# Designing a nanobody against cytidine deaminase

A leucine set among acidic side chains marks this site on cytidine deaminase. It lies on the target's first helix, and the site extends from there to the amino terminus and to nearby loops and strands.

Target sequence: MATTDLIELAIETSKQAYVPYSHFPVGAVLVAKDGNIYTGVNIENASYPLTNCGERTAIFKAVSEGQREFSELIVYGQTEKPISPCGACRQVMVEFFEQDLKVTLVAKDKSTVEMTVGELLPYSFTDLN

Starting nanobody: QVQLVESGGGLVQAGDSLRLACAASGITLSTYLVGWFRQAPGKEREYIARIDSKDNSTYYADSVKGRYTISRDNAKNTAYLQMNSLKPEDTANYYCAALRVLKDSSPGFYKQYWGQGTQVTVSS

Folding the sequences together gives this model.
């Protein structure tokens, strides 16, 4: 279970989001197994396909710095129920995360749901065989 | 000037217990998320335990769960790691770290401080 301090970090992170079109800030905190922390926010573009979600921003920062092993991801959005990652972000999670990595999804009232990567994208078809 | 100083390490036999302490100066540790890490020779640093600043909820890595207990004593500005049933594979340099979220900061959303470590050696 994510600590309250890491949830607060995700909330504070979300305040840096670039969301002039949706006005819907998302903050993500990715913890590597060595304890390094990578934050990410959604970064919108007028051409919506070029928009990058908060989860992917954190993941790509960590991966570009050479990290390959992670312990947890926290995602915050100002939603009534704990935020639901989009399908593209779930696919990026399965690319880089172990199936049992814990993802904490946080609503605006700080209520949470904890899911594994495997639960977020169940029964994913992972080989070409 | 912020300083975290670990103590309580040493040489022990398998099955023994040790209590590590992380004494802080220059910060009020009770407002920080405190974590314990360890690094065995030739291995990457491992995050093994943490205690939340708000509600004192805890996390433990599977490798130490049930054997280690993190706690804090706010009056002494100190966090502790109680290590029981020690095994030779627990041999490592143990570090504490303290993290605090900074509201409305730009750049940076948190501060983090590290101790210098204390060696724990568990002989068989």
């Amino acid at each position: 279970m994510a600590t309250t301090d890491l949830i607060e970090l995700a909330i504070e992170t979300s305040k840096q989001a670039y969301v002039p079109y949706s006005h819907f800030p998302v903050g993500a905190v990715l913890v590597a197994k060595d304890g390094n922390i990578y934050t990410g926010v959604n970064i919108e573009n007028a051409s919506y396909p070029l928009t990058n979600c908060g989860e992917r921003t954190a993941i790509f920062k960590a991966v570009s710095e050479g990290q390959r092993e992670f312990s947890e991801l926290i995602v915050y959005g100002q939603t009534e129920k704990p935020i639901s990652p989009c399908g593209a972000c779930r696919q990026v999670m399965v690319e880089f995360f172990e199936q049992d990595l814990k993802v904490t999804l946080v609503a605006k009232d700080k209520s949470t749901v904890e899911m594994t990567v495997g639960e977020l994208l169940p029964y994913s078809f992972t080989d070409l065989n | 000037q912020v300083q975290l100083v670990e103590s309580g390490g040493g040489l022990v036999q398998a099955g023994d217990s040790l209590r590590l302490a992380c004494a802080a100066s220059g910060i009020t540790l009770s407002t920080y998320l405190v974590g314990w890490f360890r690094q065995a020779p030739g291995k990457e640093r491992e995050y093994i335990a943490r205690i939340d600043s708000k509600d004192n909820s805890t996390y433990y890595a599977d490798s130490v769960k049930g054997r280690y207990t993190i706690s804090r004593d706010n009056a002494k500005n100190t966090a502790y790691l109680q290590m029981n049933s020690l095994k030779p594979e627990d041999t490592a340099n143990y570090y504490c770290a303290a993290l605090r979220v900074l509201k409305d900061s730009s750049p940076g959303f948190y501060k983090q401080y590290w101790g210098q470590g204390t060696q724990v050696t568990v002989s068989s």

All structures and changes in binding described here are computed from modelled interfaces, not measured. Residues are numbered sequentially along each chain, without an antibody numbering scheme. Every mutation is in the binder, and each variant is built on and compared with the baseline, the best design so far.

1. What would you expect D52E+Y59S to do to binding strength, if anything? Prediction: probably strengthen it. In CDR2, Asp52 hydrogen-bonds to the backbone of target Thr4 and Asp5. The longer Glu52 bonds to both backbone and side chain of Thr4, which may suit the start of the helix better, though it remains near the like-charged Asp5. Position 59 has no lasting contact before or after. Binder Gln112 gains a hydrogen bond to the backbone of target Gly35, while binder Lys54 loses its salt bridge to Asp5. Both mutations enter the baseline.

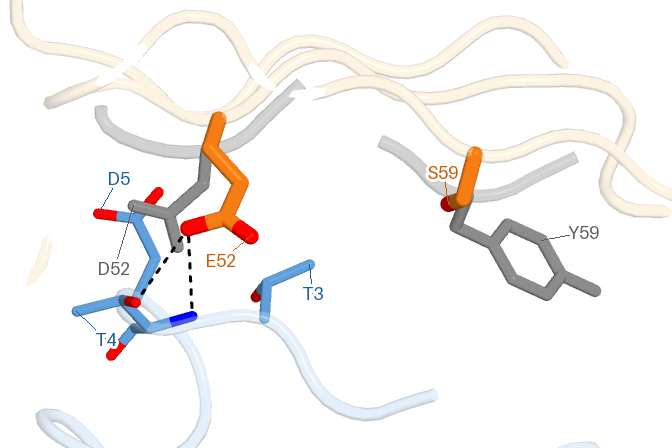
D52E+Y59S beside target Thr3, Thr4 and Asp5, with old side chains gray, new ones orange and target residues blue. The close-ups each come from a single predicted structure, whose polar contacts are dashed; a bond that most other predictions lack is treated as absent in the text.

2. How would L33Q+R50K+F109L change the interaction with the target? Prediction: it would weaken it greatly, leaving no reliable binding pose. In the baseline, Leu33 in CDR1 rests against target Thr3, Asp5 and Leu6, and Phe109 in CDR3 covers target Leu9, Glu12, Thr13 and Gln16. Arg50 in CDR2 pairs with target Glu72 and hydrogen-bonds to the backbone of target Met1. Lysine keeps the charge but may be unable to bridge both partners, although any of the mutations could be responsible.

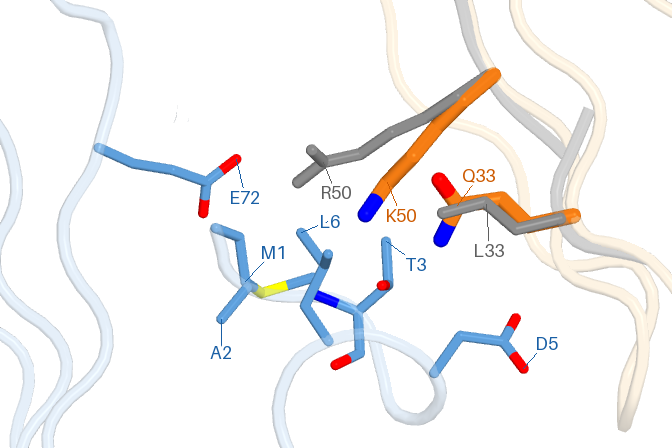
R50K and L33Q overlaid on the baseline pose, near target Met1, Thr3, Asp5, Leu6 and Glu72.

3. Is binding impaired by R50I+F109R+Y110E? Prediction: yes, severely, and the binder cannot be placed with confidence. Isoleucine cannot replace the salt bridge from binder Arg50 to target Glu72. In CDR3, both replaced rings lie against target Leu9, and Tyr110 also meets target Ile37. Charged side chains plausibly suit this hydrophobic patch poorly.

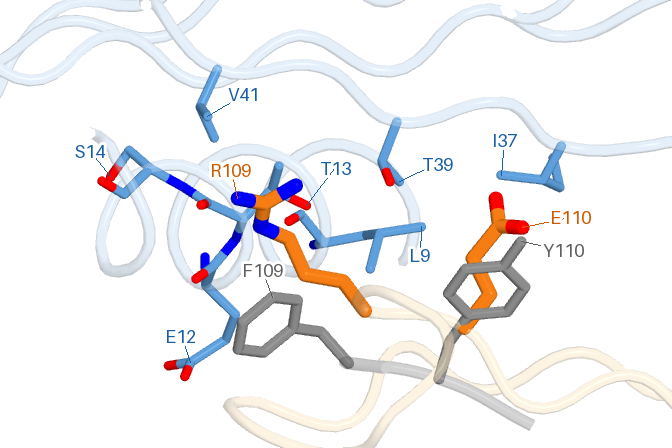
F109R and Y110E overlaid on the baseline pose, near target Leu9, Glu12, Thr13 and Ile37.

4. If L33Q+E52A+Y110H went into the binder, would the complex be more or less stable? Prediction: about equally stable. Gln33 gives up target Leu6 but hydrogen-bonds to target Thr3. Ala52 still touches Thr3 without the bonds to target Thr4, and His110 keeps target Leu9 but loses Ile37. Binder Asp104 loses its bonds to target Glu12 and Lys15, along with its like-charge encounter with Glu12. Less repulsion at binder positions 52 and 104, with the new hydrogen bond, may offset the losses. The baseline stays.

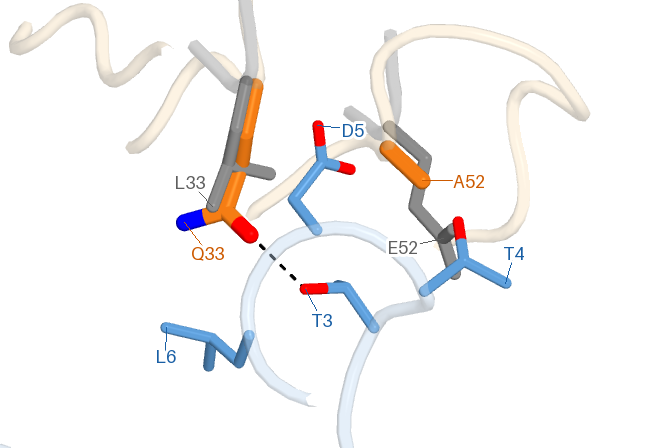
E52A and L33Q beside target Thr3, Thr4, Asp5 and Leu6.

5. What should L33A+R50P+S53Q do to the strength of binding? Prediction: probably weaken it sharply, with no dependable pose. Alanine offers the start of the target helix less surface than leucine. Proline removes the charge that pairs with target Glu72 and may distort the binder's backbone. Ser53 in CDR2 holds target Asp5 through both backbone and hydroxyl, a close arrangement that glutamine may be too long to copy.

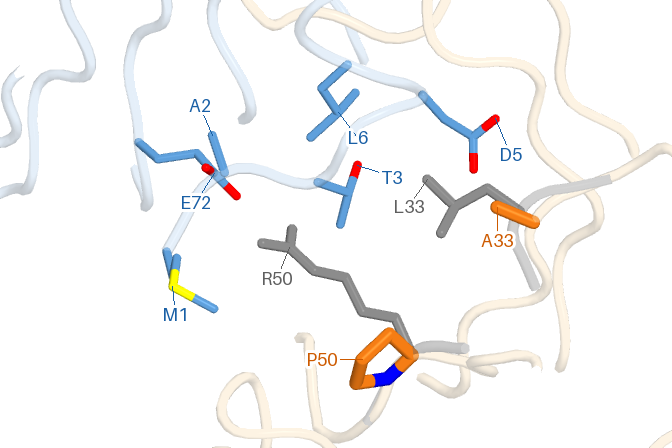
R50P and L33A overlaid on the baseline pose, near target Met1, Thr3, Leu6 and Glu72.

6. How would V101I+L102Y alter the interaction? Prediction: it likely wouldn't change it. In CDR3, Val101 sits against target Glu8, Leu9 and Glu12, and isoleucine trades Glu8 for Asp5. Tyr102 only grazes Glu12, where leucine makes no lasting contact. Binder Ser106 gains a hydrogen bond to target Gln16, but binder Lys103 loses its salt bridge to Glu8. These exchanges seem to cancel, and neither mutation is kept.

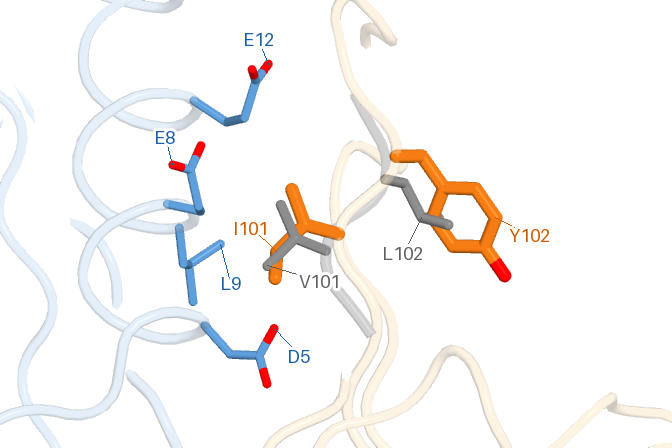
V101I+L102Y beside target Asp5, Glu8, Leu9 and Glu12.

7. Does L33K+F109Y impair binding? Prediction: yes, heavily, and no convincing pose emerges. Lysine near target Asp5 looks attractive, but it may bury a charge where binder Leu33 meets target Leu6. Tyrosine adds a hydroxyl to a ring already lying against the target helix, perhaps without room or a partner for it. The two effects cannot be separated.

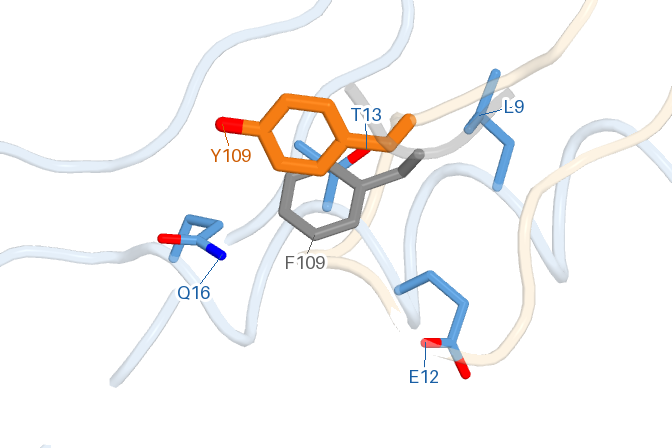
F109Y overlaid on the baseline pose, near target Leu9, Glu12, Thr13 and Gln16.

8. With N56G+S106N+F109P in the binder, would the complex be more or less stable? Prediction: more stable. Pro109 keeps target Leu9 and Glu12 but gives up Thr13 and Gln16, and binder Lys103 loses its salt bridge to target Glu8. Positions 56 in CDR2 and 106 in CDR3 have no persistent contact in either form. The contacts do not explain the gain; proline might stiffen CDR3 in a useful shape, or glycine ease a turn in CDR2. All three mutations join the baseline.

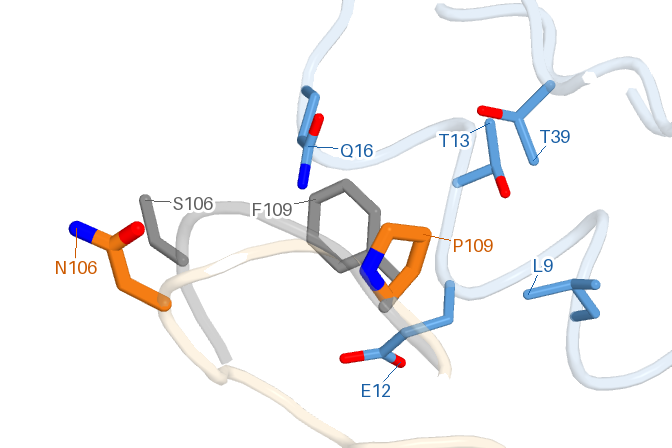
F109P and S106N beside target Leu9, Glu12, Thr13, Gln16 and Thr39.

9. What effect, if any, would you expect from V34I+T58P+P107S? Prediction: probably stronger binding. These positions lie in CDR1, CDR2 and CDR3 respectively, and none engages the target steadily before or after. The only contact change is that binder Glu52 stops packing against target Thr4 while keeping its hydrogen bonds. That does not account for the improvement, which may come from internal packing or loop shape. All three are carried forward.

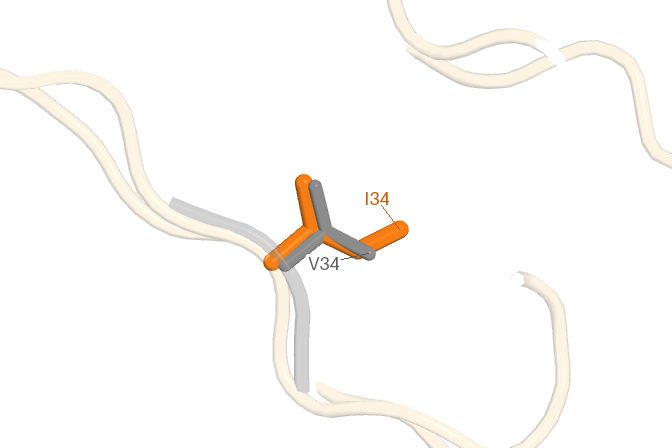
V34I, with no target residue close enough to be drawn.

10. How would L102K+P109I+Q112N affect the interaction? Prediction: it would weaken it greatly, leaving the pose uncertain. All three sit in CDR3. Leu102 merely brushes target Glu12, so it has little contact to lose. Isoleucine removes the backbone constraint of Pro109 over target Leu9, and asparagine may be too short to preserve the bond from Gln112 to the backbone of target Gly35.

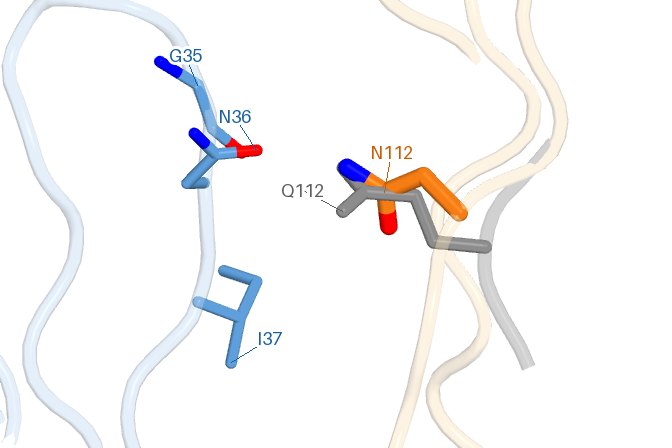
Q112N overlaid on the baseline pose, near target Gly35, Asn36 and Ile37.

11. Is binding impaired by L29V+V101I? Prediction: yes, impaired. Position 29 in CDR1 makes no regular contact with either side chain. Ile101 retains valine's contacts and adds target Asp5, yet binder Leu33 loses target Thr3 and binder Arg50 loses its bond to target Met1. The larger side chain may nudge the binder off the target's amino terminus in this setting, but V101I is tolerated in variant 6, so L29V may contribute.

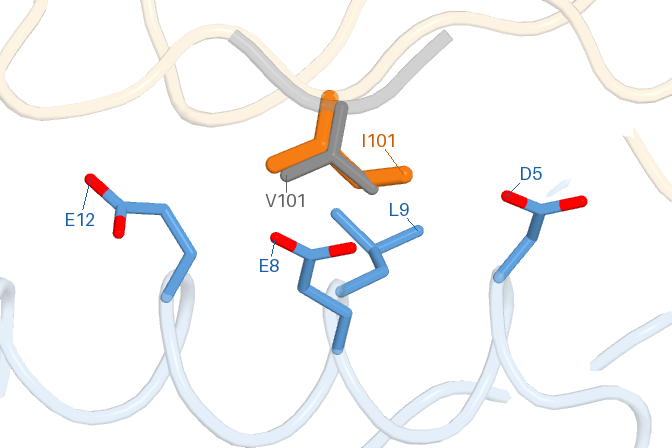
V101I beside target Asp5, Glu8, Leu9 and Glu12.

12. Would E52V+L102M+Y110T make the complex more or less stable? Prediction: far less stable, with no trustworthy pose. Baseline Tyr110 now lies against target Leu9, Ile37 and Thr39 and hydrogen-bonds to the Ile37 backbone, a span threonine probably cannot cover. Valine removes the carboxylate that bonds to target Thr4, while methionine replaces a marginal contact. Since variant 4 tolerates Ala52 and His110, valine's branching or the lack of a ring at 110 may matter more than lost hydrogen bonds.

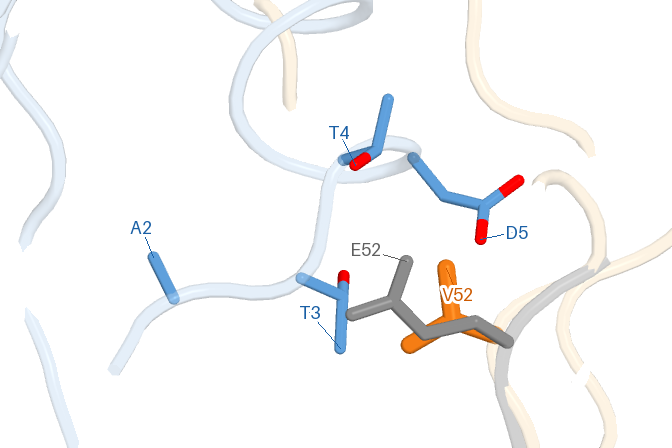
E52V overlaid on the baseline pose, near target Ala2, Thr3, Thr4 and Asp5.

13. What would you expect S53G+L102F+G108M to do to binding? Prediction: probably weaken it drastically, with no settled pose. Glycine removes the Ser53 hydroxyl that bonds to target Asp5. Gly108 in CDR3 has no consistent target contact, but methionine there may crowd the interface or disfavor the loop's shape. Phe102 seems a less likely cause, given the tolerated tyrosine in variant 6.

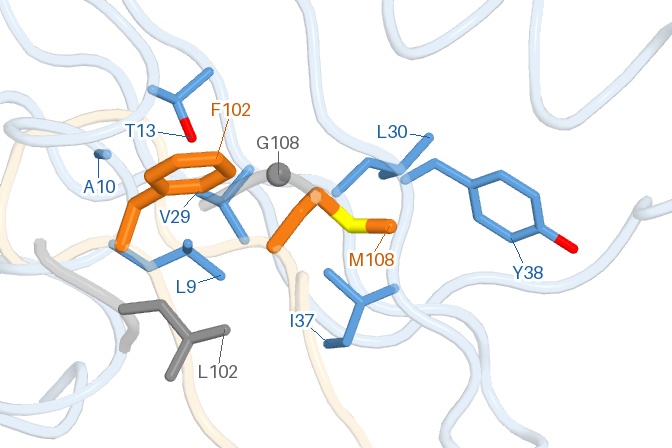
G108M and L102F overlaid on the baseline pose, near target Leu9, Ala10, Thr13 and Ile37.

14. How would E52K+L99G+Y110W change the interaction? Prediction: it would weaken it greatly, and no pose is well supported. Leu99 in CDR3 and Tyr110 both lean on target Ile37. Glycine removes one side chain from this patch, and tryptophan may be too bulky to replace the other. Lys52 could attract target Asp5, but its side chain cannot accept hydrogen bonds at the start of the helix as glutamate can.

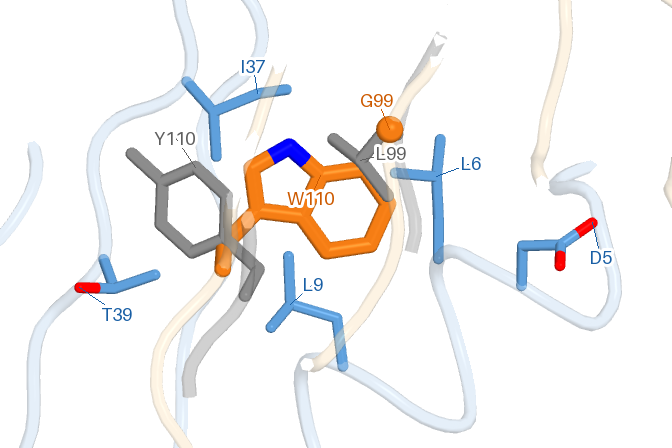
Y110W and L99G overlaid on the baseline pose, near target Leu6, Leu9, Ile37 and Thr39.

15. Does R100E+S105T impair binding? Prediction: yes, it does. Neither original CDR3 residue holds the target steadily; Glu100 just skims target Leu9, and Thr105 adds no contact. Binder Leu99 gains Leu9, and binder Glu52 trades its bond with the target's Thr4 side chain for one with the Asp5 backbone. Binder Leu33 loses target Thr3, and framework Tyr47 loses its backbone bond to target Lys33. Reversing a positive charge may be costly against so acidic a site.

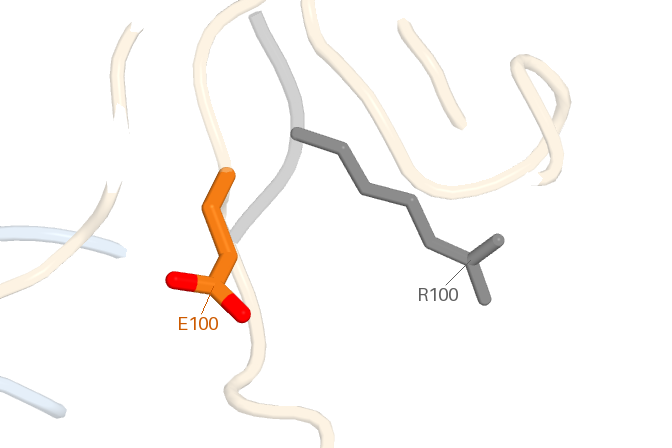
R100E, with no target residue near enough to be shown.

16. If the binder carried T31D+R100E, would the complex be more or less stable? Prediction: less stable. Neither position 31 in CDR1 nor position 100 has a sustained contact before or after, and the only loss is between binder Val101 and target Glu8. Direct contacts explain little. Both mutations make the binder more negative, so longer-range repulsion is a reasonable inference, as in variant 15.

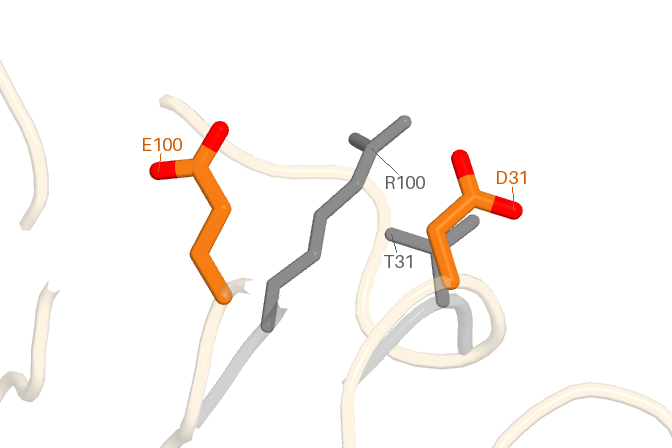
R100E and T31D, with no target residue close enough to be drawn.

17. What would T31D+V101I do to binding strength, if anything? Prediction: probably weaken it. Asp31 again finds no partner, Ile101 adds target Asp5 to valine's contacts, and binder Glu52 regains packing against target Thr4. These gains do not explain the decline. The added negative charge may be responsible, but neither mutation is tested alone.

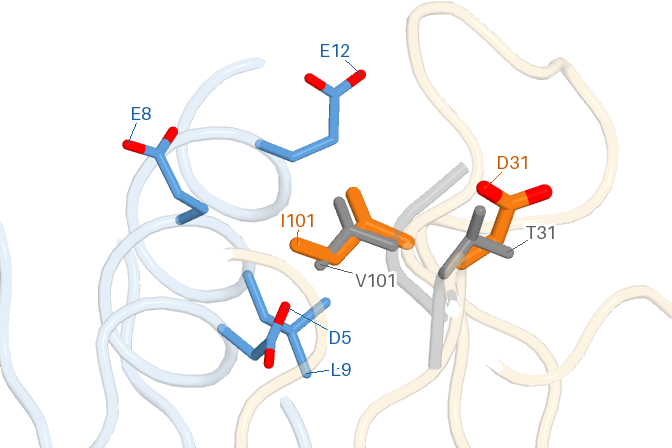
V101I and T31D, shown with target Asp5, Glu8, Leu9 and Glu12.

The best design is variant 9, which carries V34I+D52E+N56G+T58P+Y59S+S106N+P107S+F109P. It is predicted to bind far better than the starting nanobody, with a confidently modelled interface.

Final sequence: QVQLVESGGGLVQAGDSLRLACAASGITLSTYLIGWFRQAPGKEREYIARIESKDGSPSYADSVKGRYTISRDNAKNTAYLQMNSLKPEDTANYYCAALRVLKDSNSGPYKQYWGQGTQVTVSS

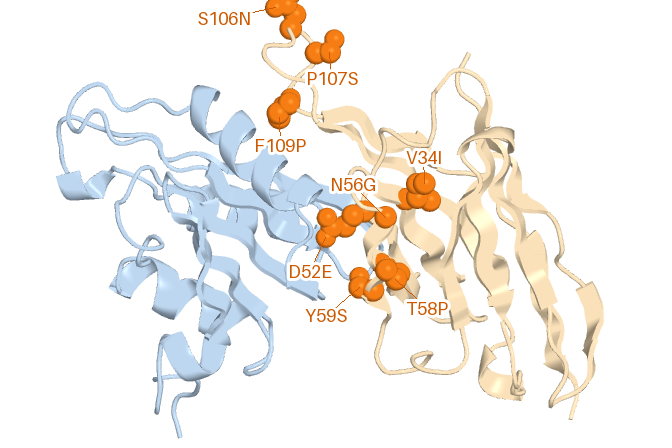
The whole final complex, with the target pale blue, the binder pale orange and side chains that differ from the start as orange spheres.

What does this target want from a binder? Because the mutations come in groups, preferences at single positions are inferences. Around the target's amino terminus, the predictions favor binder Arg50 bridging target Met1 and Glu72, Leu33 for packing, and Glu52 and a small Ser53 for hydrogen bonds to target Thr4 and Asp5. Binder Gln33 and Ala52 are tolerated in one combination.

Over target Leu9 and Ile37, they favor nonpolar Leu99, Val101 and Pro109 in the binder, with a moderately sized ring at 110, tyrosine or possibly histidine. Polar contacts line the edges: binder Asp104 pairs with target Lys15, while binder Arg45, Tyr47 and Gln112 bond to the target backbone from Lys33 to Gly35. Changes away from the interface also accompany every predicted gain.

The predictions disfavor combinations that replace binder Arg50 or Ser53, put leucine, isoleucine, tyrosine or arginine at 109, put glutamate, threonine or tryptophan at 110, or add acid at 31 or 100. Enlarging Val101 brings no predicted benefit in any combination tried, even when it touches more of the target.